# Lecture Notes: A Minibinder Against a PTS Sugar Transporter Subunit IIA

The target is the PTS sugar transporter subunit IIA from Lactobacillales, possibly a single domain of it.

Target sequence: EKDTKSDKENTMTTNELLESASEEIVGSPLTGKVLSLTEVPDEVFSSEALGKGIAIDPAVGEVVAPANGQITALFETGHAIGITTESGTEMLIHIGIDTVEMKGVGFDALVEKDQFVSAGQTLIRFDINAIKEAGYSPIVPIMVTNTNDFVDVIMTKESLIEKGDYLLTTLKQQERGL

Starting binder sequence: SLEERVEFAYMQKKIIEKVLRKLGIDPSTKEGKKYMKKSIQKPDGTEEELEKMYEKILKELIEEEKQ

Structure prediction before any mutation:
Amino acid sequence: EKDTKSDKENTMTTNELLESASEEIVGSPLTGKVLSLTEVPDEVFSSEALGKGIAIDPAVGEVVAPANGQITALFETGHAIGITTESGTEMLIHIGIDTVEMKGVGFDALVEKDQFVSAGQTLIRFDINAIKEAGYSPIVPIMVTNTNDFVDVIMTKESLIEKGDYLLTTLKQQERGL
Amino acid sequence: SLEERVEFAYMQKKIIEKVLRKLGIDPSTKEGKKYMKKSIQKPDGTEEELEKMYEKILKELIEEEKQ
């Protein structure tokens, strides 16, 4: 960009001048079929009360880190995990619907709260068939829990996705209309 | 914490279900789920404040549907 005024914030993020360029690209933590959050059979997620996001009907029982970051929450039962990316995107990955009721059966967390992780690193392995046989949906809503920090959260348009593929973009406010 | 936000959201869902039943609507039906989705909000407030708020909101939504 040729507008020099857009660089007045060159001290605002000590980590990256790229935050002034206003976007982060986040990879898919799972392999499977992409669904909108509105298709999730639980209004806690489909109402976006926990933020904007997307859902995946998993083909593989593995959750990987969507970006480099830090584990900020690991639910005791291993069915949900929170990560904050290096750029400050806060995410919740919730494996299945009502799966807290499985009391940890079928979930194996491979990381701990506060641990730093790299994109693509396996975080949780889970048993899709155990979820289904217990009578629960295996759909995985994925939310940007600090959605209000961003101008927009833009989702992939693909209907099938592999772990590590493009999932969503978070857009921070950027001065263009001088 | 994030765990508390999720727990709070599920508490909200339970409160809304309770109010829906008081108003004669089965939360498990398609109608009940529609009202649940329209009324759930970001978790904030005490349990008592939320129950009063949801009773007001849900009564208004139900009246709009009956007109």

Every structure and every outcome below was computed, not measured, so each statement about binding is a prediction.

## Y10E, M36P, I40K

The first candidate carried three swaps. On the binder's first helix, Y10 hydrogen-bonded to the target's D42 and packed against D42 and V44. M36, on the second helix, lay against the target's E43, and I40, in the loop after it, sat on V44 and S47. Looking at Y10E with M36P and I40K, the predicted binding verdict was strongly unfavorable. The model could not place this candidate reliably, so there were no new contacts to read. One likely contributor was E10, which put a negative charge where the parent had met the acidic D42.

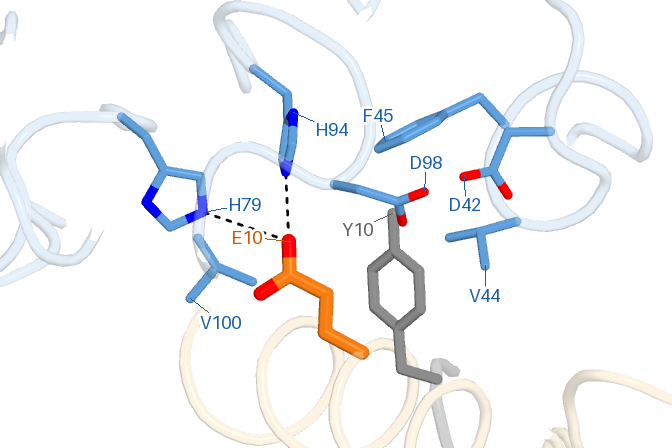
Close-up of Y10E near the target's D42, V44, H79 and H94, with the old side chain in gray, the new one in orange and the target's residues in blue. These views use one predicted model apiece and draw its polar contacts as dashes; the discussion ignores those that don't recur across predictions.

## L2F, K37G, K42E

From the unchanged parent, L2 on helix 1 was swapped for a larger aromatic. The leucine had nestled against the target's A73, L92 and T145. K37, on helix 2, had rested on E43 and S46, while K42, in the loop, had held no steady contact. What L2F, K37G and K42E did together, basically, was reduce predicted binding by a wide margin. No dependable placement came back. F2 may have been too bulky for the space L2 had filled, though K37G also removed a whole side chain beside E43.

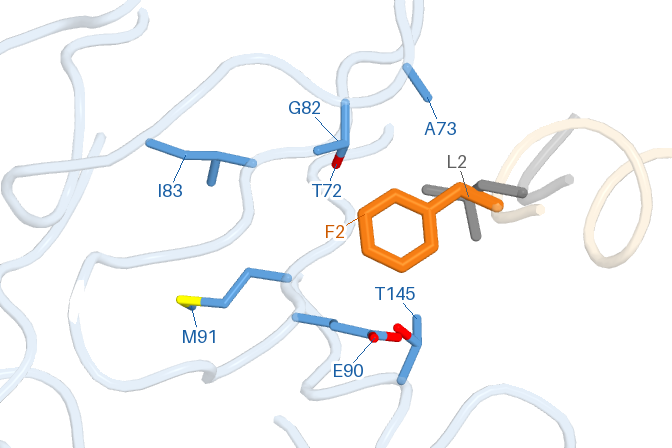
Close-up of L2F, with the target's T72, A73, G82 and T145 among the residues drawn.

## E3S, Y10L, K13R, K37Q

The parent still stood. Its E3 packed on the target's A73 and F75, and Y10 kept its hydrogen bond to D42. K13 formed salt bridges with D42 and E43 while lying along V44, and K37 touched E43 and S46. The four-swap candidate was set against the parent, and its predicted binding was found to be far inferior. Its pose was too uncertain to interpret. K13R kept the positive charge, so lost charge at position 13 cannot be the explanation. Y10L did remove the hydroxyl that had bonded to D42, a plausible part of the cost.

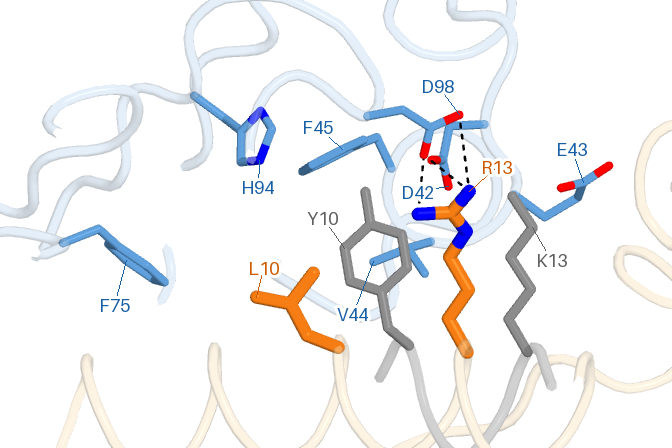
Close-up of K13R and Y10L around the target's D42, E43, V44 and F45.

## E3M, R5E, Y10M, M36K

Here R5 joined the swapped positions. In the parent its side chain hydrogen-bonded to the backbone of the target's T145. E3 again covered A73 and F75, Y10 met D42 and V44, and M36 lay on E43. With E3M, R5E, Y10M and M36K in place, the binder's predicted affinity for the target fell sharply. The model gave no trustworthy arrangement at the interface. R5E reversed a charge and Y10M gave up a hydroxyl, and either could have hurt. The candidate cannot say which mattered more.

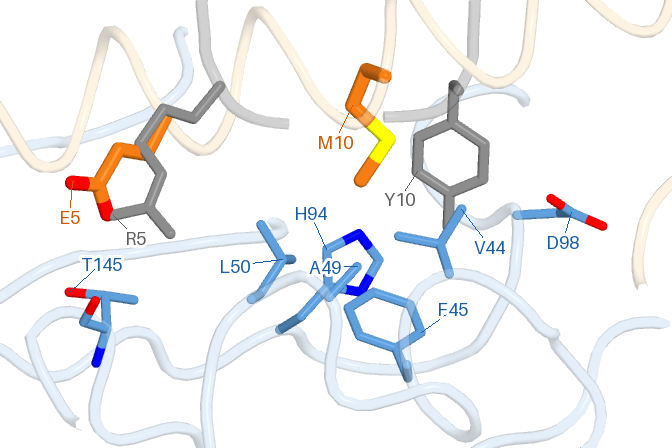
Close-up of Y10M and R5E, with the target's V44, L50, D98 and T145 among the residues drawn.

## L2A, R5W, A9E, K37A

This candidate, also built on the original parent, changed three helix 1 positions and one on helix 2. L2 packed on the target's A73, L92 and T145, R5 bonded to the T145 backbone, A9 touched V44, and K37 rested on E43 and S46. It was L2A, R5W, A9E and K37A whose predicted consequences were examined here: binding worsened greatly. Again the interface could not be resolved with confidence. L2A left much less greasy surface to cover A73 and L92, which probably contributed.

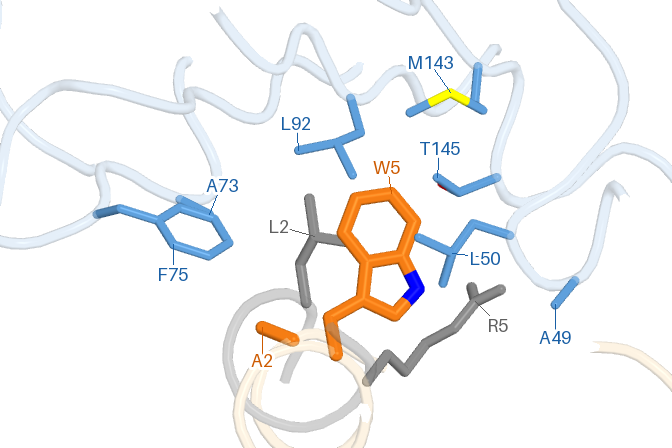
Close-up of L2A and R5W, the variant laid onto the earlier design's pose, near the target's A73, L92 and T145.

## Y10K, I40P, K42F

Position 10 now received a positive charge. The parent's Y10 bonded to the target's D42 and packed on V44, I40 covered V44 and S47, and K42 had no steady partner. The predicted binding outcome for Y10K, I40P and K42F, with the parent as the point of comparison, was a heavy loss. No reliable contacts emerged. A lysine should suit D42 electrically, so charge alone does not account for position 10. The loss of the tyrosine's aromatic ring may have mattered, but two loop swaps came with it.

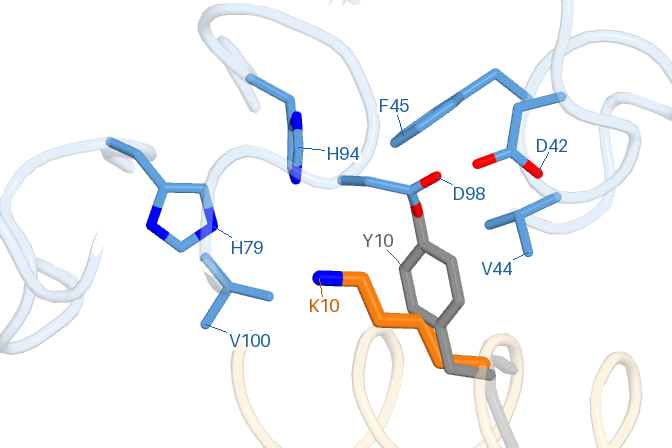
Close-up of Y10K beside the target's D42, V44, H79 and H94.

## E3M, V6I, M36H, I40Q

The parent's V6, on helix 1, packed on the target's F75. E3 covered A73 and F75, M36 lay on E43, and I40 sat on V44 and S47. Looking at E3M, V6I, M36H and I40Q, the predicted verdict was unfavorable, plainly so. This time the contacts could be read. I6 reached L50 and L92 as well as F75, and H36 stayed on E43. But M3 kept only F75, Q40 kept only S47, and Y10 no longer packed on D42. The binder's E17 also came close to the target's E43, and repulsion between those like charges may have added to the cost.

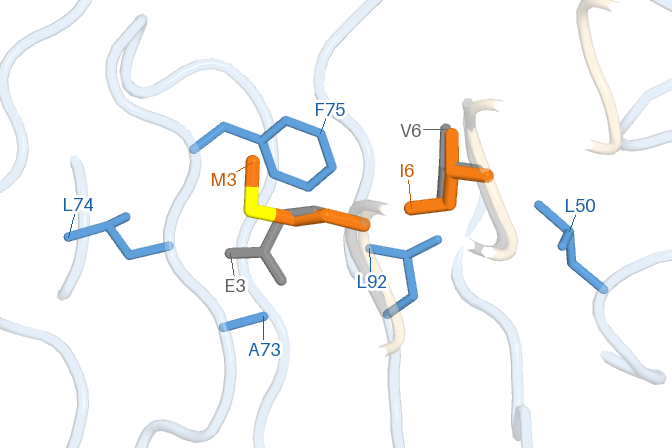
Close-up of V6I and E3M against the target's L50, A73, F75 and L92.

## L2A, E3A, K13L, I40T

The parent remained the original design. L2 and E3 both lay against the target's A73, with L2 also reaching L92 and T145 and E3 reaching F75. K13 paired with D42 and E43, and I40 packed on V44 and S47. What L2A, E3A, K13L and I40T did, basically, was cut predicted binding severely. The model offered no settled pose. K13L deleted a positive charge facing two acids, and the two alanines trimmed neighboring contacts. Any of these fits the result, and none can be singled out.

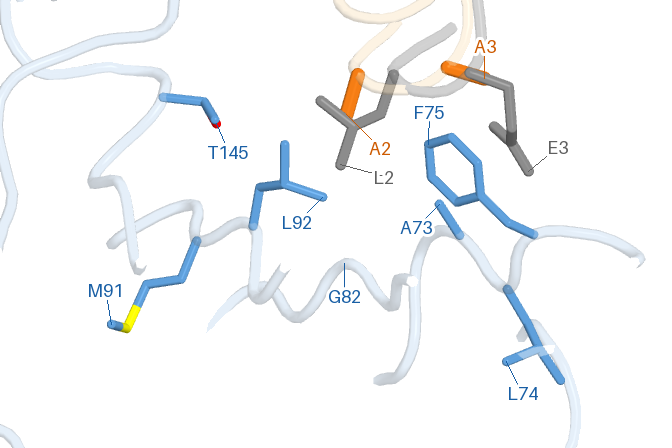
Close-up of L2A and E3A, the variant laid onto the earlier design's pose, near the target's A73, F75, L92 and T145.

## R5Y, Y10L, K13H

All three swaps fell on helix 1. R5 held the target's T145 backbone, Y10 bonded to D42, and K13 bridged to D42 and E43. The R5Y, Y10L, K13H candidate was set against the parent, and its predicted binding was found to be far inferior. Its placement was not dependable. Three polar or charged partnerships were disturbed at once. Histidine usually carries less positive charge than lysine, so K13H probably weakened the pairing with the acids.

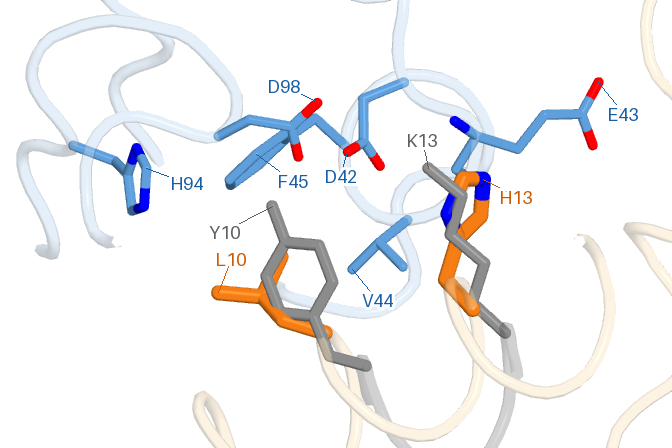
Close-up of K13H and Y10L near the target's D42, E43, V44 and D98.

## L2R, R5K, Y10W, I40V

Several of these swaps were milder on paper. R5K kept a positive charge, Y10W kept an aromatic ring, and I40V stayed greasy. In the parent, R5 bonded to the target's T145 backbone, Y10 met D42 and V44, and I40 covered V44 and S47. L2R was the exception, placing a charge where leucine had packed on A73 and L92. With these four swaps, the binder's predicted affinity for the target dropped steeply. No confident arrangement was found. Burying the charge of R2 against a nonpolar patch was probably costly, though Y10W was not tested apart from it.

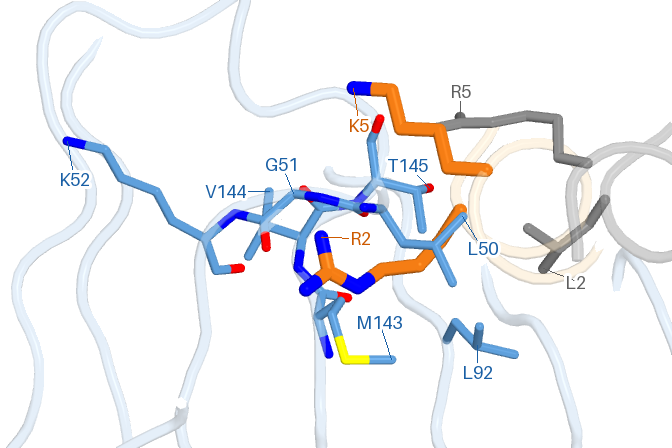
Close-up of L2R and R5K, the variant laid onto the earlier design's pose, near the target's L50, L92 and T145.

## A9D, K13V, M36F, I40L

A9 touched the target's V44, K13 bridged to D42 and E43, M36 lay on E43, and I40 packed on V44 and S47. It was A9D, K13V, M36F and I40L whose predicted consequences came next: binding worsened by a large step. The interface could not be modelled with any certainty. K13V removed the positive charge opposite D42 and E43, while A9D added a negative one nearby. Both changes ran against an acidic stretch of target, a likely reason for the loss.

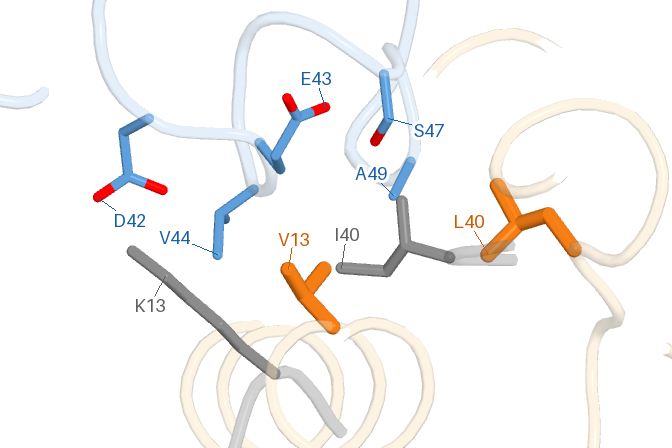
Close-up of K13V and I40L near the target's D42, E43, V44 and S47.

## A9E, K37A, I40F, K42L

From the same parent, this candidate lengthened A9, which had touched the target's V44. It shortened K37, which had rested on E43 and S46. It also changed I40, which had packed on V44 and S47, and the unengaged K42. The predicted binding outcome, with the parent as the point of comparison, was a wash. E9 spread over V44, A49 and L50, and V6 gained L50. Against that, A37 only grazed E43 and S47, F40 and L42 found no steady partner, K13 lost its salt bridge with D42, and K33 left E43. The gains and losses may simply have offset each other. The parent was kept.

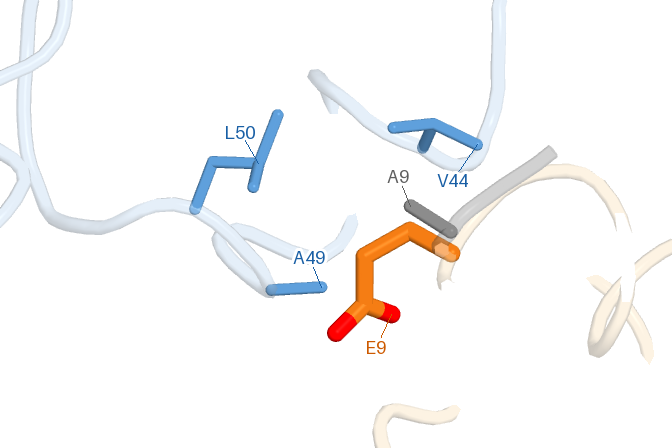
Close-up of A9E against the target's V44, A49 and L50.

## F8L, E17K, I40P, Q41F

Two swaps sat on helix 1, where F8 and E17 had no steady contact. Two sat in the loop, where I40 packed on the target's V44 and S47 and Q41 just brushed A49. Looking at F8L, E17K, I40P and Q41F, the predicted verdict was favorable, a plain improvement. F41 now covered E43, V44, S47 and A49. P40 touched nothing steadily, Y10 gained F45, and K33 lost E43. The broad aromatic face of F41 probably took over the ground I40 had held. L8 and K17 made no steady contact, so their share is unknown. All four swaps carried forward into a new parent.

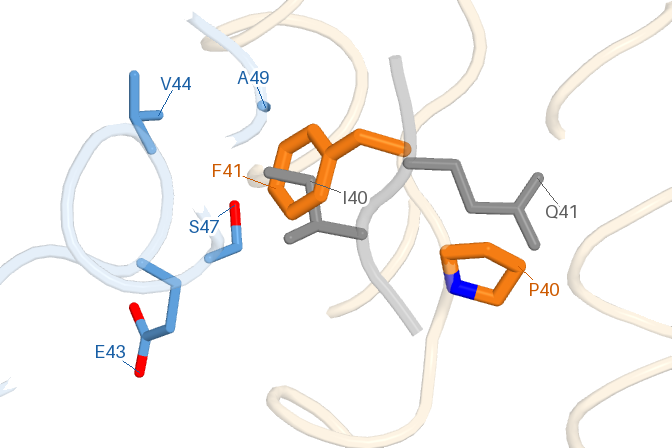
Close-up of Q41F and I40P around the target's E43, V44, S47 and A49.

## L2N, R5Q, Y10M, F41L

The new parent was now tested at its recently gained F41, which lay on the target's E43, V44, S47 and A49. L2 still packed on A73, L92 and T145, R5 bonded to the T145 backbone, and Y10 bonded to D42 while packing on V44 and F45. What L2N, R5Q, Y10M and F41L did, basically, was reduce predicted binding by a large amount. No usable pose resulted. L2N put a polar group against a mostly nonpolar patch, which probably hurt. F41L was not isolated, so the value of the aromatic at 41 stayed an inference.

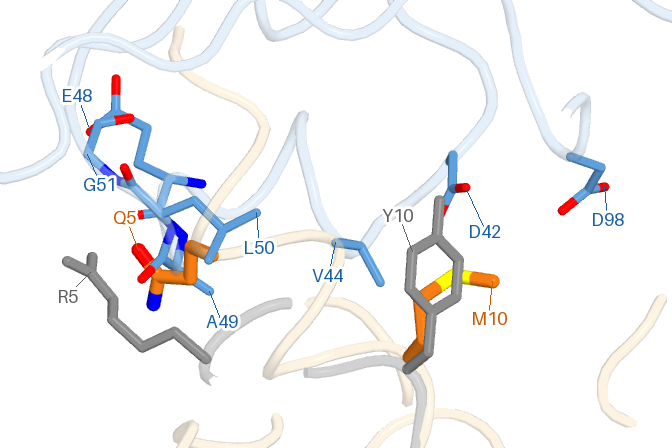
Close-up of Y10M and R5Q, the variant laid onto the earlier design's pose, near the target's D42, V44, A49 and L50.

## A9L, I16K, K30E

In the parent, A9 touched only the target's V44, while I16 on helix 1 and K30 on helix 2 had no steady contact. The A9L, I16K, K30E candidate was set against the parent, and its predicted binding was found to be superior, by a plain margin. L9 packed on V44, A49 and L50. K16 just reached E43, and E30 stayed clear of the target. Y10 changed partners, trading D42, V44 and F45 for hydrogen bonds to H79 and H94 and packing on V100. The larger nonpolar L9 likely helped by covering more of the greasy surface. These three swaps joined the earlier four in the parent.

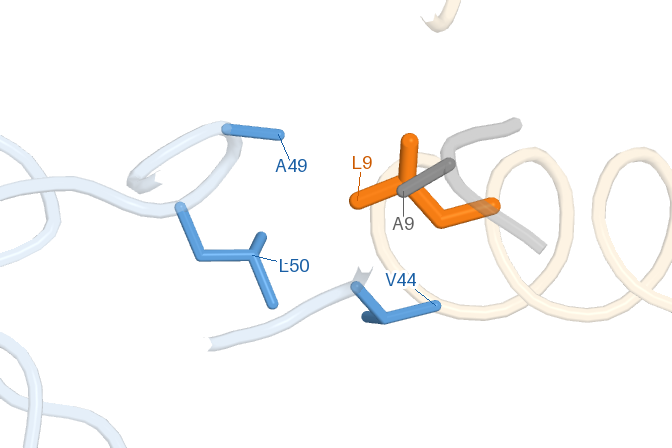
Close-up of A9L against the target's V44, A49 and L50.

## L2G, E3D, Y10E

In this parent, L2 covered the target's A73, L92 and T145. E3 packed on A73 and F75 and also formed a salt bridge with K113, while Y10 bonded to H79 and H94. With L2G, E3D and Y10E, the binder's predicted affinity for the target fell a long way. The candidate had no dependable placement. L2G erased a nonpolar side chain, a probable cost. E3D kept the negative charge on a shorter chain, so charge loss was not the issue there.

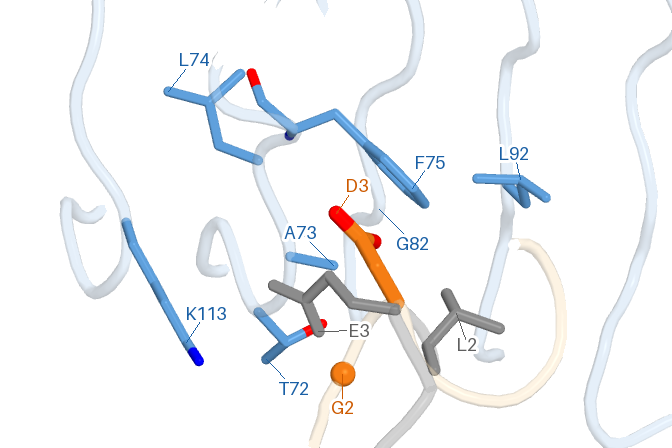
Close-up of E3D and L2G, the variant laid onto the earlier design's pose, near the target's A73, F75, L92 and K113.

## L9M, Y10K, K16L

L9 packed on the target's V44, A49 and L50, Y10 bonded to H79 and H94 beside V100, and K16 skimmed E43. It was L9M, Y10K and K16L whose predicted consequences closed the series: binding worsened greatly. The pose was again unreliable. L9M was a mild change in character, whereas Y10K replaced an aromatic with a charged chain near two histidines. That makes Y10K a reasonable suspect, but not a proven one. The parent stood.

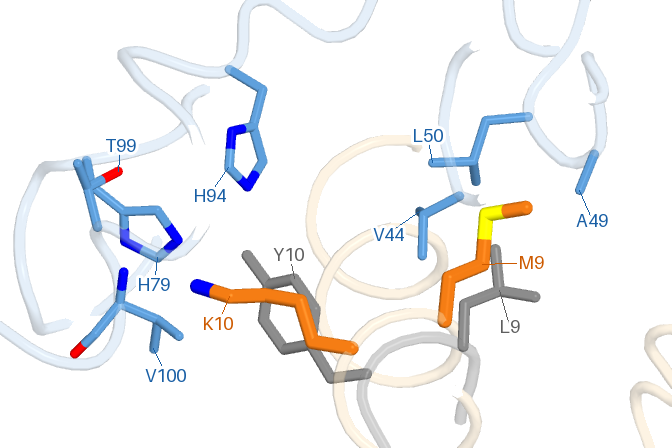
Close-up of L9M and Y10K, the variant laid onto the earlier design's pose, near the target's A49, L50, H79 and H94.

## The Final Design

The best design was therefore the parent carrying F8L, E17K, I40P, Q41F, A9L, I16K and K30E. Its predicted binding was far better than that of the starting design.

Final binder sequence: SLEERVELLYMQKKIKKKVLRKLGIDPSTEEGKKYMKKSPFKPDGTEEELEKMYEKILKELIEEEKQ

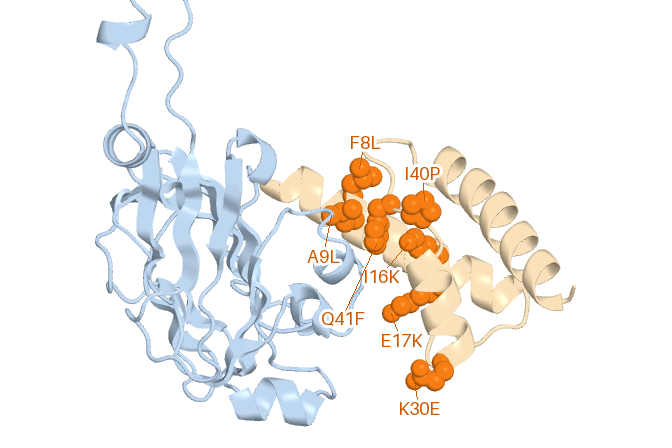
The whole final complex, with the target in pale blue, the binder in pale orange and the side chains that differ from the start as orange spheres.

## What This Target Wants from a Binder

The predictions favor a helix 1 with a greasy face and well-placed charges. Position 2 wants a leucine-sized nonpolar side chain against the target's A73 and L92. Larger, smaller, polar and charged replacements all appeared in losing candidates. Position 6 suits a branched nonpolar residue near L50 and F75. Position 9 favors leucine over V44, A49 and L50; glutamate was tolerated once, in a neutral mixture.

Position 10 favors tyrosine, which ended up bonded to H79 and H94. Every replacement there came with a large loss, always in company. Lysine at 13 suits the acidic D42 and D98, and in the final model K14 also pairs with E101. Arginine at 5 holds the backbone of A49 and T145, and glutamate at 3 pairs with K113. No replacement at 3, 5 or 13 gave a gain, though none was tested alone.

In the loop, the predictions favor phenylalanine at 41 over E43 and V44, with proline at 40 acceptable beside it. I40P also appeared in a losing candidate, so its effect depends on context or on its companions. What to avoid, on this evidence, is disturbing several helix 1 anchors at once, placing polar or charged groups at position 2, and adding negative charge near D42 and E43 without a compensating contact.